# A helical minibinder against an Mth938-like domain-containing protein

What is the target? It is a bacterial Mth938-like domain-containing protein, and the sequence below may be one domain of it.

Target sequence: MITGYRFGKIVIDGKPFTHDLILIGNEIKPDWWRTESHRLDIEDIRSVIEEAHPTILVLGAGKFGMMKVPEETKNWLTAQGVQLIVETTGKAVKIYNRLSETQNIVGAFHISC

Which part of it does the binder meet? The site combines the strand residue R6 with the loop residues F7, T18, H38, K63, F64, M66, S112 and C113. It offers positive charge at R6 and K63, and aromatic or greasy surface at F7, F64 and M66.

What is the binder? It is a 67-residue minibinder that meets this site with helix 1 and helix 3.

Starting design: QPFSEDEQERYFDRTAEEAKRVRTPGGARRFLRDLRRALRRRGETRQGRLFYKEMRYVAREALKANQ

Predicted complex (target, then binder):
């Protein structure tokens, strides 16, 4: 599914994307925007979680892992029954590819810092 | 002189580690000045401009951690 990643560029099934994005199964939601670029707030993911009801959210926190997840957001995800996995985006893409084969998951990817 | 994609990724990795080691405002200013000069020498690219912007953020976070 995710076939490449480097700073500022993620490749999905051979197609390049240069903005943050969300994956739900085979669906690509491009141009994922957050109020604060290096923080994941509940409102940045609420609609996706409510639409997909995933068991796991895989978060790519940027190539250098600079994105933060507030405790409020972690607690909300737990309350939704969603396990949160946070890794650098390079690691997160590998985890997403592995887990998406067998589980109902969402991937949210910050592709720069 | 332009980098290959692999050389650029290695340069970005090393540079990000340097940014994380910034401890003082003067150090941050010198780091960012030197980075801007290096990126200009390699030409103005979208990835270079994005990387510079992100390194400003990384250096700022490193300063906050030292407070």
């Amino acid at each position: 599914m995710i076939t490449g990643y480097r700073f500022g560029k993620i490749v999905i099934d051979g197609k390049p994307f240069t903005h943050d994005l969300i994956l739900i199964g085979n669906e690509i939601k491009p141009d994922w925007w957050r109020t604060e670029s290096h923080r994941l707030d509940i409102e940045d993911i609420r609609s996706v979680i409510e639409e997909a009801h995933p068991t796991i959210l895989v978060l790519g926190a940027g190539k250098f892992g600079m994105m933060k997840v507030p405790e409020e957001t972690k607690n909300w995800l737990t309350a939704q029954g969603v396990q949160l996995i946070v890794e650098t985006t390079g690691k997160a893409v590998k985890i997403y590819n592995r887990l998406s084969e067998t589980q109902n998951i969402v991937g949210a990817f910050h592709i720069s810092c | 002189q332009p980098f290959s994609e692999d050389e650029q990724e290695r340069y970005f990795d090393r540079t990000a580690e340097e940014a994380k080691r910034v401890r003082t405002p003067g150090g941050a200013r010198r780091f960012l000045r030197d980075l801007r000069r290096a990126l200009r020498r390699r030409g103005e690219t979208r990835q270079g401009r994005l990387f510079y912007k992100e390194m400003r953020y990384v250096a700022r976070e490193a300063l906050k951690a030292n407070q």

How are the outcomes known? Structures and binding results alike are predictions computed from modelled complexes, not measurements, so whether any design really binds is unknown. Each mutant is compared with the incumbent, the best design so far, which at first is the starting design.

## Both helices around F7, R6 and K63

Is the mutant with E to F at position 9, D to A at position 13 and L to W at position 50 deleterious to binding of the target?

Yes, strongly deleterious, by prediction. In the incumbent, the binder's E9 forms a salt bridge with target K63, lies against target R6, and hydrogen-bonds through its side chain to the backbone of target F7. D13 also pairs with K63, while L50 rests on target F7 and S112. The mutant's model settles on no trustworthy pose, so its new contacts are unknown. Neither F nor A can pair with K63's charge, which may contribute, but the three edits cannot be separated. The incumbent stays.

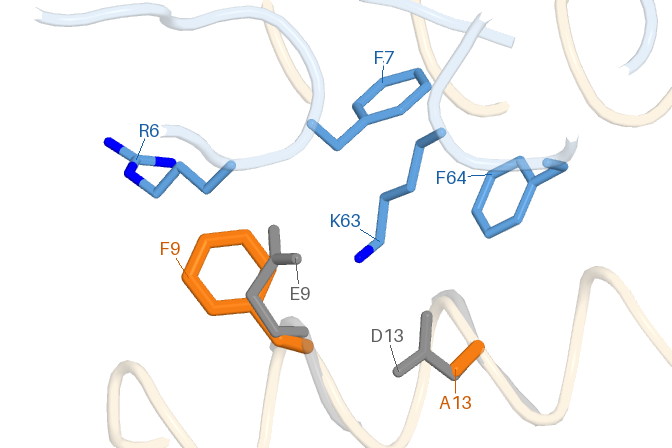
E to F at position 9 and D to A at position 13, laid onto the earlier pose, near target R6, F7, K63 and F64; old side chains are gray, new ones orange and target residues blue. Each close-up shows one of several predicted models, with close polar atoms joined by dashes; the text goes by what most predictions agree on, which may be fewer bonds.

Could A to N at position 16, L to E at position 50 and Y to R at position 57 give the binder a tighter hold on the target?

No, the predicted hold is far looser. In the incumbent, A16 sits against target F64, L50 against F7 and S112, and Y57 against H38 and M66. The mutant has no reliable modelled placement. A plausible reason is that polar or charged side chains replace ones suited to greasy surface, though no single edit can be blamed. The incumbent is unchanged.

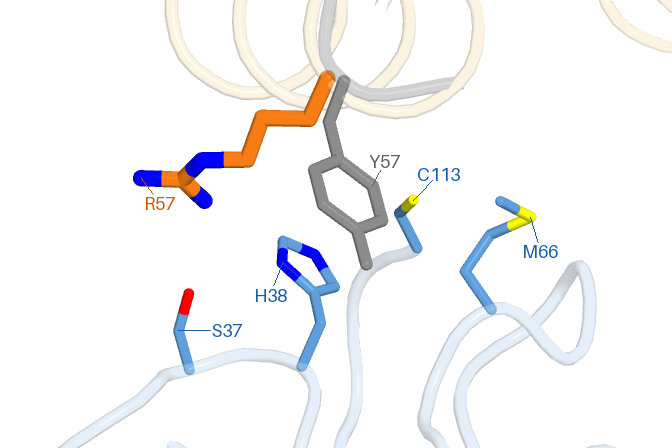
Y to R at position 57, laid onto the earlier pose, near target S37, H38, M66 and C113.

Which direction does the affinity for the target move with E to K at position 5, L to F at position 50 and E to L at position 61?

Sharply downward, according to the prediction. The binder's E5 pairs with target R6, L50 covers F7 and S112, and E61 leans on M66. Again the model gives no dependable pose for the mutant. K5 would put positive charge near the positive R6, a likely problem, but the other two edits may share the loss. The incumbent holds its place.

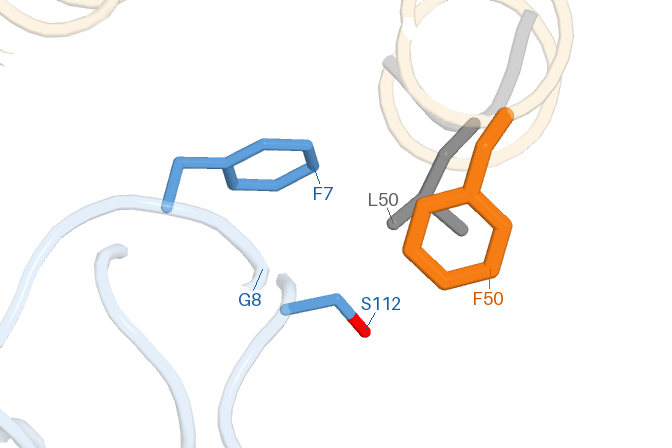
L to F at position 50, laid onto the earlier pose, near target F7, G8 and S112.

## Helix 1 over F7 and F64

When comparing with the incumbent, could you kindly tell me if the version with F to E at position 12 has improved binding to the target?

No, binding is predicted to decline greatly. The binder's F12 packs on target F7, and with E12 the model no longer finds a convincing pose. This edit stands alone, so the loss belongs to it. The likely reason is that a charged side chain is a poor partner for F7's greasy ring. F12 is kept.

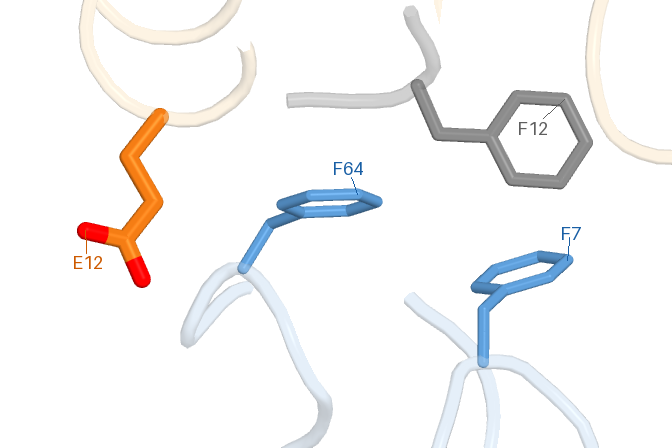
F to E at position 12, laid onto the earlier pose, near target F7 and F64.

Is the mutant with A to Y at position 16 a poorer binder of the target than the incumbent?

No, it is predicted to be a better one. A16 touches only target F64, whereas Y16 lies against both F64 and M66. Elsewhere, the binder's R46 gains a hydrogen bond to target H19 but gives up T18, and V58 and E61 lose their contact with M66. The larger aromatic side chain probably offers F64 more surface. This mutant becomes the incumbent, carrying Y16 forward.

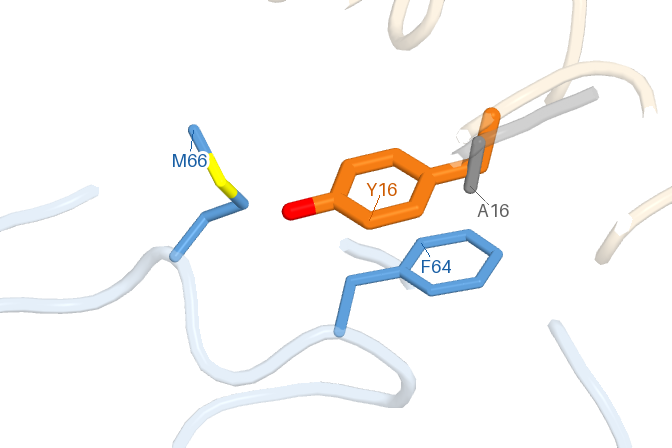
A to Y at position 16, near target F64 and M66.

## Position 54 and its neighbours

Would E to K at position 9, L to H at position 50 and E to H at position 54 be a step backward for this binder?

Yes, binding is predicted to worsen greatly. Before the edits, E9 serves target R6, F7 and K63, and L50 covers F7 and S112. E54 packs on F7, S112 and C113 and hydrogen-bonds to H38 and S112. The mutant's pose cannot be trusted. K9 would probably be repelled by R6 and K63, but the effects of H50 and H54 are mixed in. The incumbent remains.

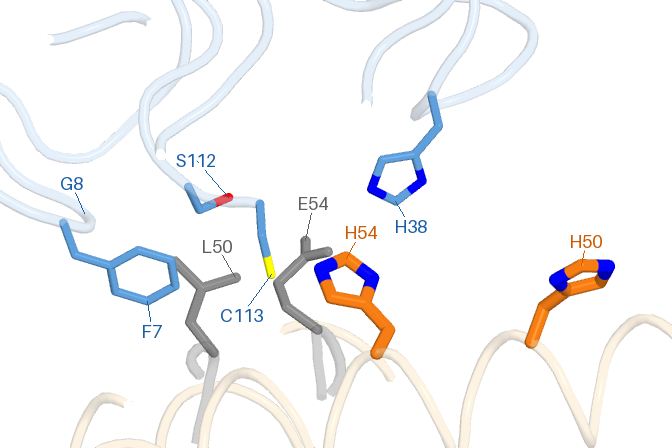
E to H at position 54 and L to H at position 50, near target F7, G8, H38, S112 and C113.

Is E to R at position 54 deleterious to binding of the target?

No, it is predicted to be neutral. R54 packs on target H38, M66 and C113 and hydrogen-bonds to the backbone of C113, but it leaves F7 and S112. Elsewhere, the binder's E5 gains a salt bridge with target K9 and V58 regains M66, while Y16 loses M66, R46 loses H19 and Q47 loses its hydrogen bond to the backbone of F7. The gains and losses seem to offset each other. With no improvement, the incumbent keeps E54.

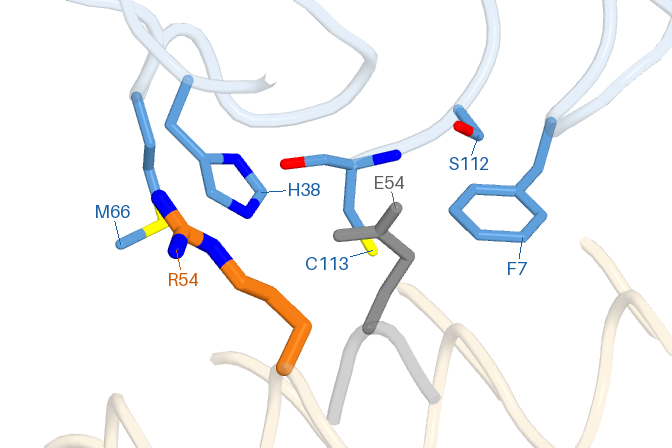
E to R at position 54, near target F7, H38, M66, S112 and C113.

## Positions off the contact surface

Could S to D at position 4, Y to F at position 11 and A to V at position 62 give the binder a tighter hold on the target?

Yes, a tighter hold is predicted. None of these residues touches the target steadily, before or after. Elsewhere, the binder's V58 and E61 regain target M66, while Y16 leaves M66 and R46 loses its hydrogen bond to H19. These mixed changes do not explain the gain, and no single edit can take the credit. All three go forward in the new incumbent.

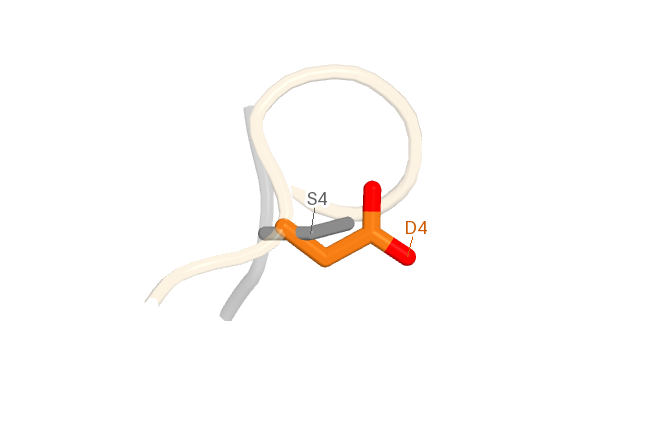
S to D at position 4, with no target residue close enough to be drawn.

Which direction does the affinity for the target move with E to R at position 17, E to G at position 44 and G to H at position 48?

Upward, by prediction. These positions also lack steady target contact in both versions. Elsewhere, the binder's D6 gains a salt bridge with target R6, and L50 and K53 now reach C113, while E54 no longer packs on S112. The added contacts fit a gain, but they do not show how the edits produce it or which one matters. The mutant becomes the incumbent with all three edits.

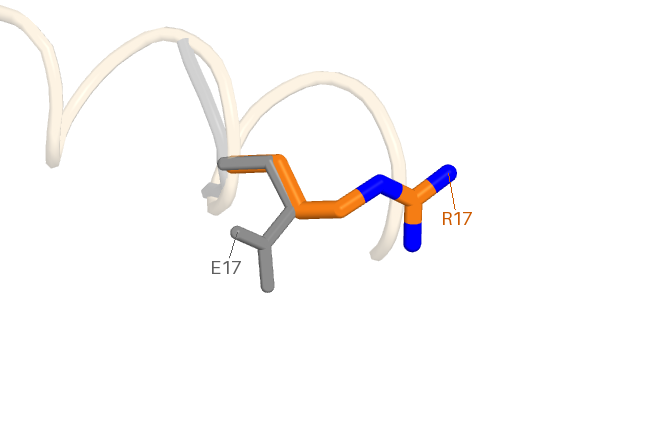
E to R at position 17, with no target residue close enough to be drawn.

## Acids of helix 1 near R6 and K63

When comparing with the incumbent, could you kindly tell me if the version with E to D at position 9 has improved binding to the target?

No, binding is predicted to decline. D9 forms a salt bridge with target R6, but the one to K63 is gone, as is the hydrogen bond to the backbone of F7. The charge is unchanged, so the likely reason is length: D is shorter than E and probably cannot serve all three residues. The incumbent keeps E9.

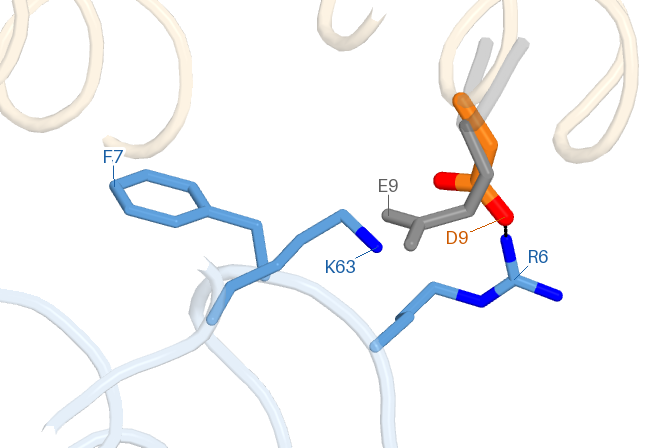
E to D at position 9, near target R6, F7 and K63.

Is the mutant with E to I at position 5, L to I at position 50 and F to K at position 51 a poorer binder of the target than the incumbent?

Yes, a much poorer one, the prediction says. E5 had packed on target R6 and paired with R6 and K9; I5 touches R6 and F7 without any salt bridge. I50 loses steady contact altogether, and K51 meets F7 and S112 but not F64. The whole pose shifts: the binder's Q8 and E9 now pack on F7, E9 pairs with R6, and both E9 and Q47 lose their hydrogen bonds to the F7 backbone. Uncharged I5 cannot answer the two basic residues, a probable part of a loss that all three edits may share. The incumbent stands.

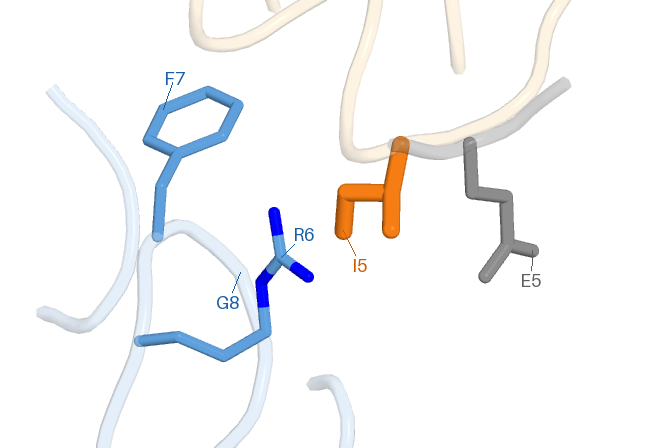
E to I at position 5, with the old binder laid onto the new pose, near target R6, F7 and G8.

## Helix 3 against F7, H38, M66 and C113

Would L to A at position 50, E to D at position 54 and Y to F at position 57 be a step backward for this binder?

Yes, a large one, by prediction. L50 had covered target F7, S112 and C113; A50 only grazes F7. D54 keeps F7 and C113 and bonds to the C113 backbone, but loses H38. F57 still packs on H38 and M66. Elsewhere, the binder's F51 leaves F64, K53 leaves C113 and E61 leaves M66. A50 is probably too small to fill L50's place, though its share of the loss is not isolated. The incumbent is retained.

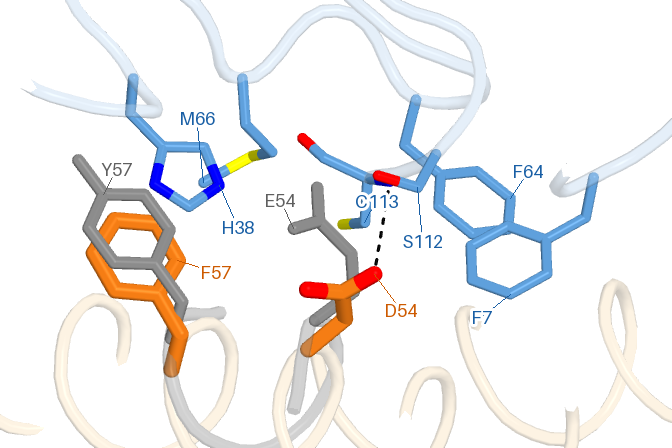
E to D at position 54 and Y to F at position 57, near target F7, H38, F64, M66, S112 and C113.

Is the mutant with L to F at position 50, F to Y at position 51 and Y to N at position 57 deleterious to binding of the target?

Yes, the model predicts a heavy loss. F50 and N57 have no steady target contact, and Y51 meets F7, G8 and S112 instead of F7 and F64. The pose moves, with the binder's E9 packing on F7 and K63 and V58 on C113, while E5 loses its salt bridge with R6, Q47 its bond to the F7 backbone and K53 its contact with C113. Small, polar N57 likely offers H38 and M66 too little surface, but the edits act together. The incumbent persists.

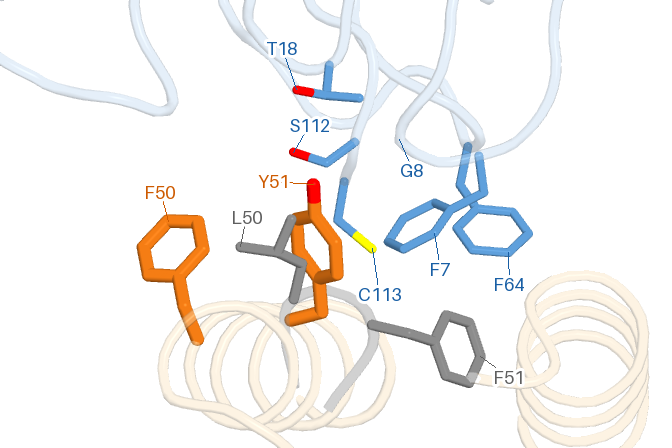
F to Y at position 51 and L to F at position 50, near target F7, G8, T18, F64, S112 and C113.

Could Y to L at position 57 give the binder a tighter hold on the target?

No, a far looser hold is predicted. L57 still packs on target H38 but loses M66. The binder's E9 gains packing on K63 and E54 on M66, while K53 loses C113. As the only edit, it accounts for the drop. Leucine is smaller than tyrosine and has no aromatic ring, which probably leaves this patch less well covered. Y57 stays in the incumbent.

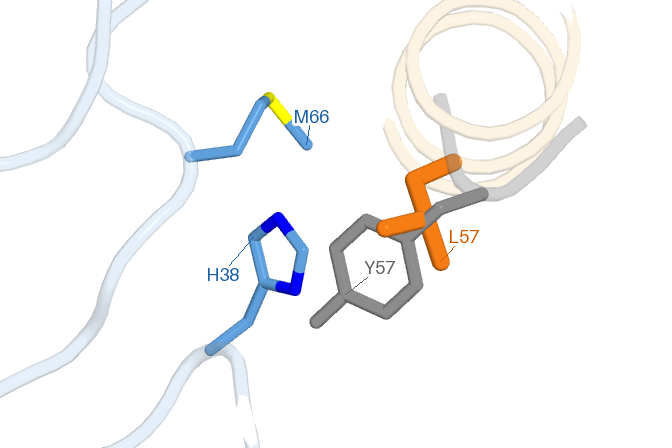
Y to L at position 57, near target H38 and M66.

Which direction does the affinity for the target move with E to N at position 54?

Downward, in the prediction. N54 still packs on target F7 and C113 and hydrogen-bonds to the C113 backbone, but both its packing on H38 and its hydrogen bond there vanish. Elsewhere, the binder's L50 and K53 lose C113, and E61 loses M66. N is shorter than E, which may explain the lost reach to H38; the longer R54 kept that contact. The incumbent retains E54.

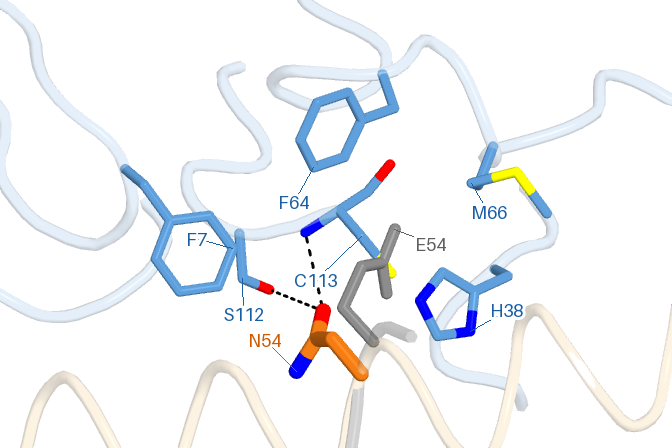
E to N at position 54, near target F7, H38, F64, M66, S112 and C113.

When comparing with the incumbent, could you kindly tell me if the version with Q to W at position 47, L to F at position 50 and M to L at position 55 has improved binding to the target?

No, binding is predicted to fall severely. The incumbent's Q47 hydrogen-bonds to the backbone of target F7, L50 covers F7, S112 and C113, and M55 packs on F64. No credible pose emerges for the mutant. Bulky W47 may fit poorly where Q47 sits, but the contacts cannot divide the loss among the edits. Nothing is carried forward.

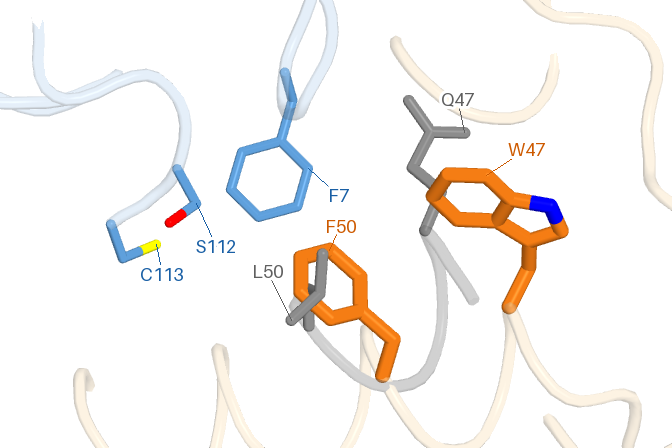
L to F at position 50 and Q to W at position 47, near target F7, S112 and C113.

## Y16 and Q47, one on each helix

Is the mutant with F to Y at position 11, Y to V at position 16 and Q to E at position 47 a poorer binder of the target than the incumbent?

Yes, a much poorer binder, as predicted. Y11 is off the target, as F11 was. V16 still packs on target F64, and E47 gains packing on F7 and a salt bridge with R6, but the bond to the F7 backbone is lost. Elsewhere, the binder's D6 loses R6, and L50 and K53 lose C113. V16 likely gives F64 less cover than the larger, aromatic Y16, though its effect is not isolated. The incumbent is unchanged.

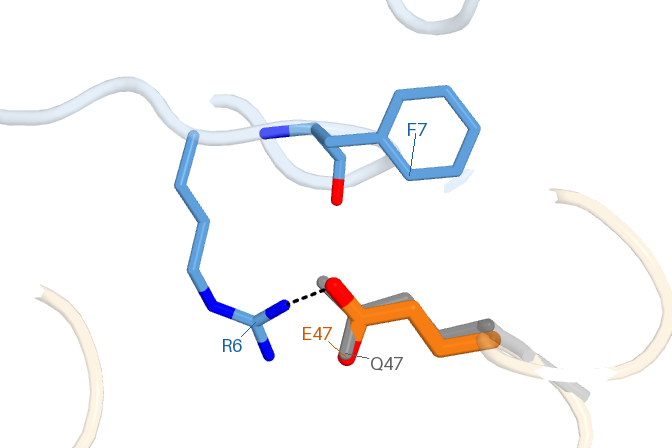
Q to E at position 47, near target R6 and F7.

## The resulting complex

Which design ends up best? It is the incumbent carrying Y16, then D4, F11 and V62, then R17, G44 and H48. It is predicted to be far better than the starting design, with a confidently modelled interface.

Final design: QPFDEDEQERFFDRTYREAKRVRTPGGARRFLRDLRRALRRRGGTRQHRLFYKEMRYVAREVLKANQ

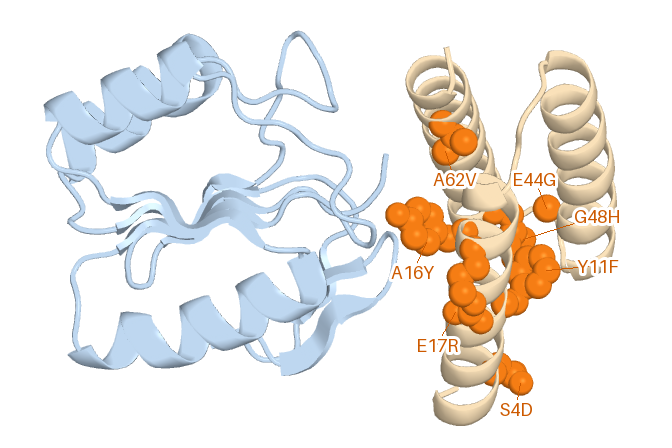
The whole final complex, with the target pale blue, the binder pale orange and the side chains that differ from the start shown as orange spheres.

## What this target wants from a binder

What should helix 1 provide? The predictions favor acids facing the target's basic residues: E5 and D6 toward R6, with E5 also reaching K9, and E9 and D13 toward K63. The evidence is firmest at position 9, where even D is worse on its own. Losses at 5 and 13 came only in combinations. Greasy or aromatic surface matters too: F12 against F7, where E alone is very costly, and Y16 against F64, where Y alone improves on A.

What should helix 3 provide? The predictions favor Y57 over H38 and M66, since L alone costs a great deal; whether F would serve is unsettled, because it was tried only alongside other edits. At position 54, a side chain long enough to reach H38 looks best: E leads, R is about equal and N is worse. L50 and F51 pack on F7, M55 packs on F64, and Q47 bonds to the F7 backbone. Every replacement tried at these four positions sat in a losing mutant, but never alone, so keeping them is prudent rather than proven.

What is best avoided? Positive charge facing R6 and K63, charge against F7's ring, and shortened side chains at 9 and 54. Edits away from the contact surface can also help, though the contacts do not reveal why.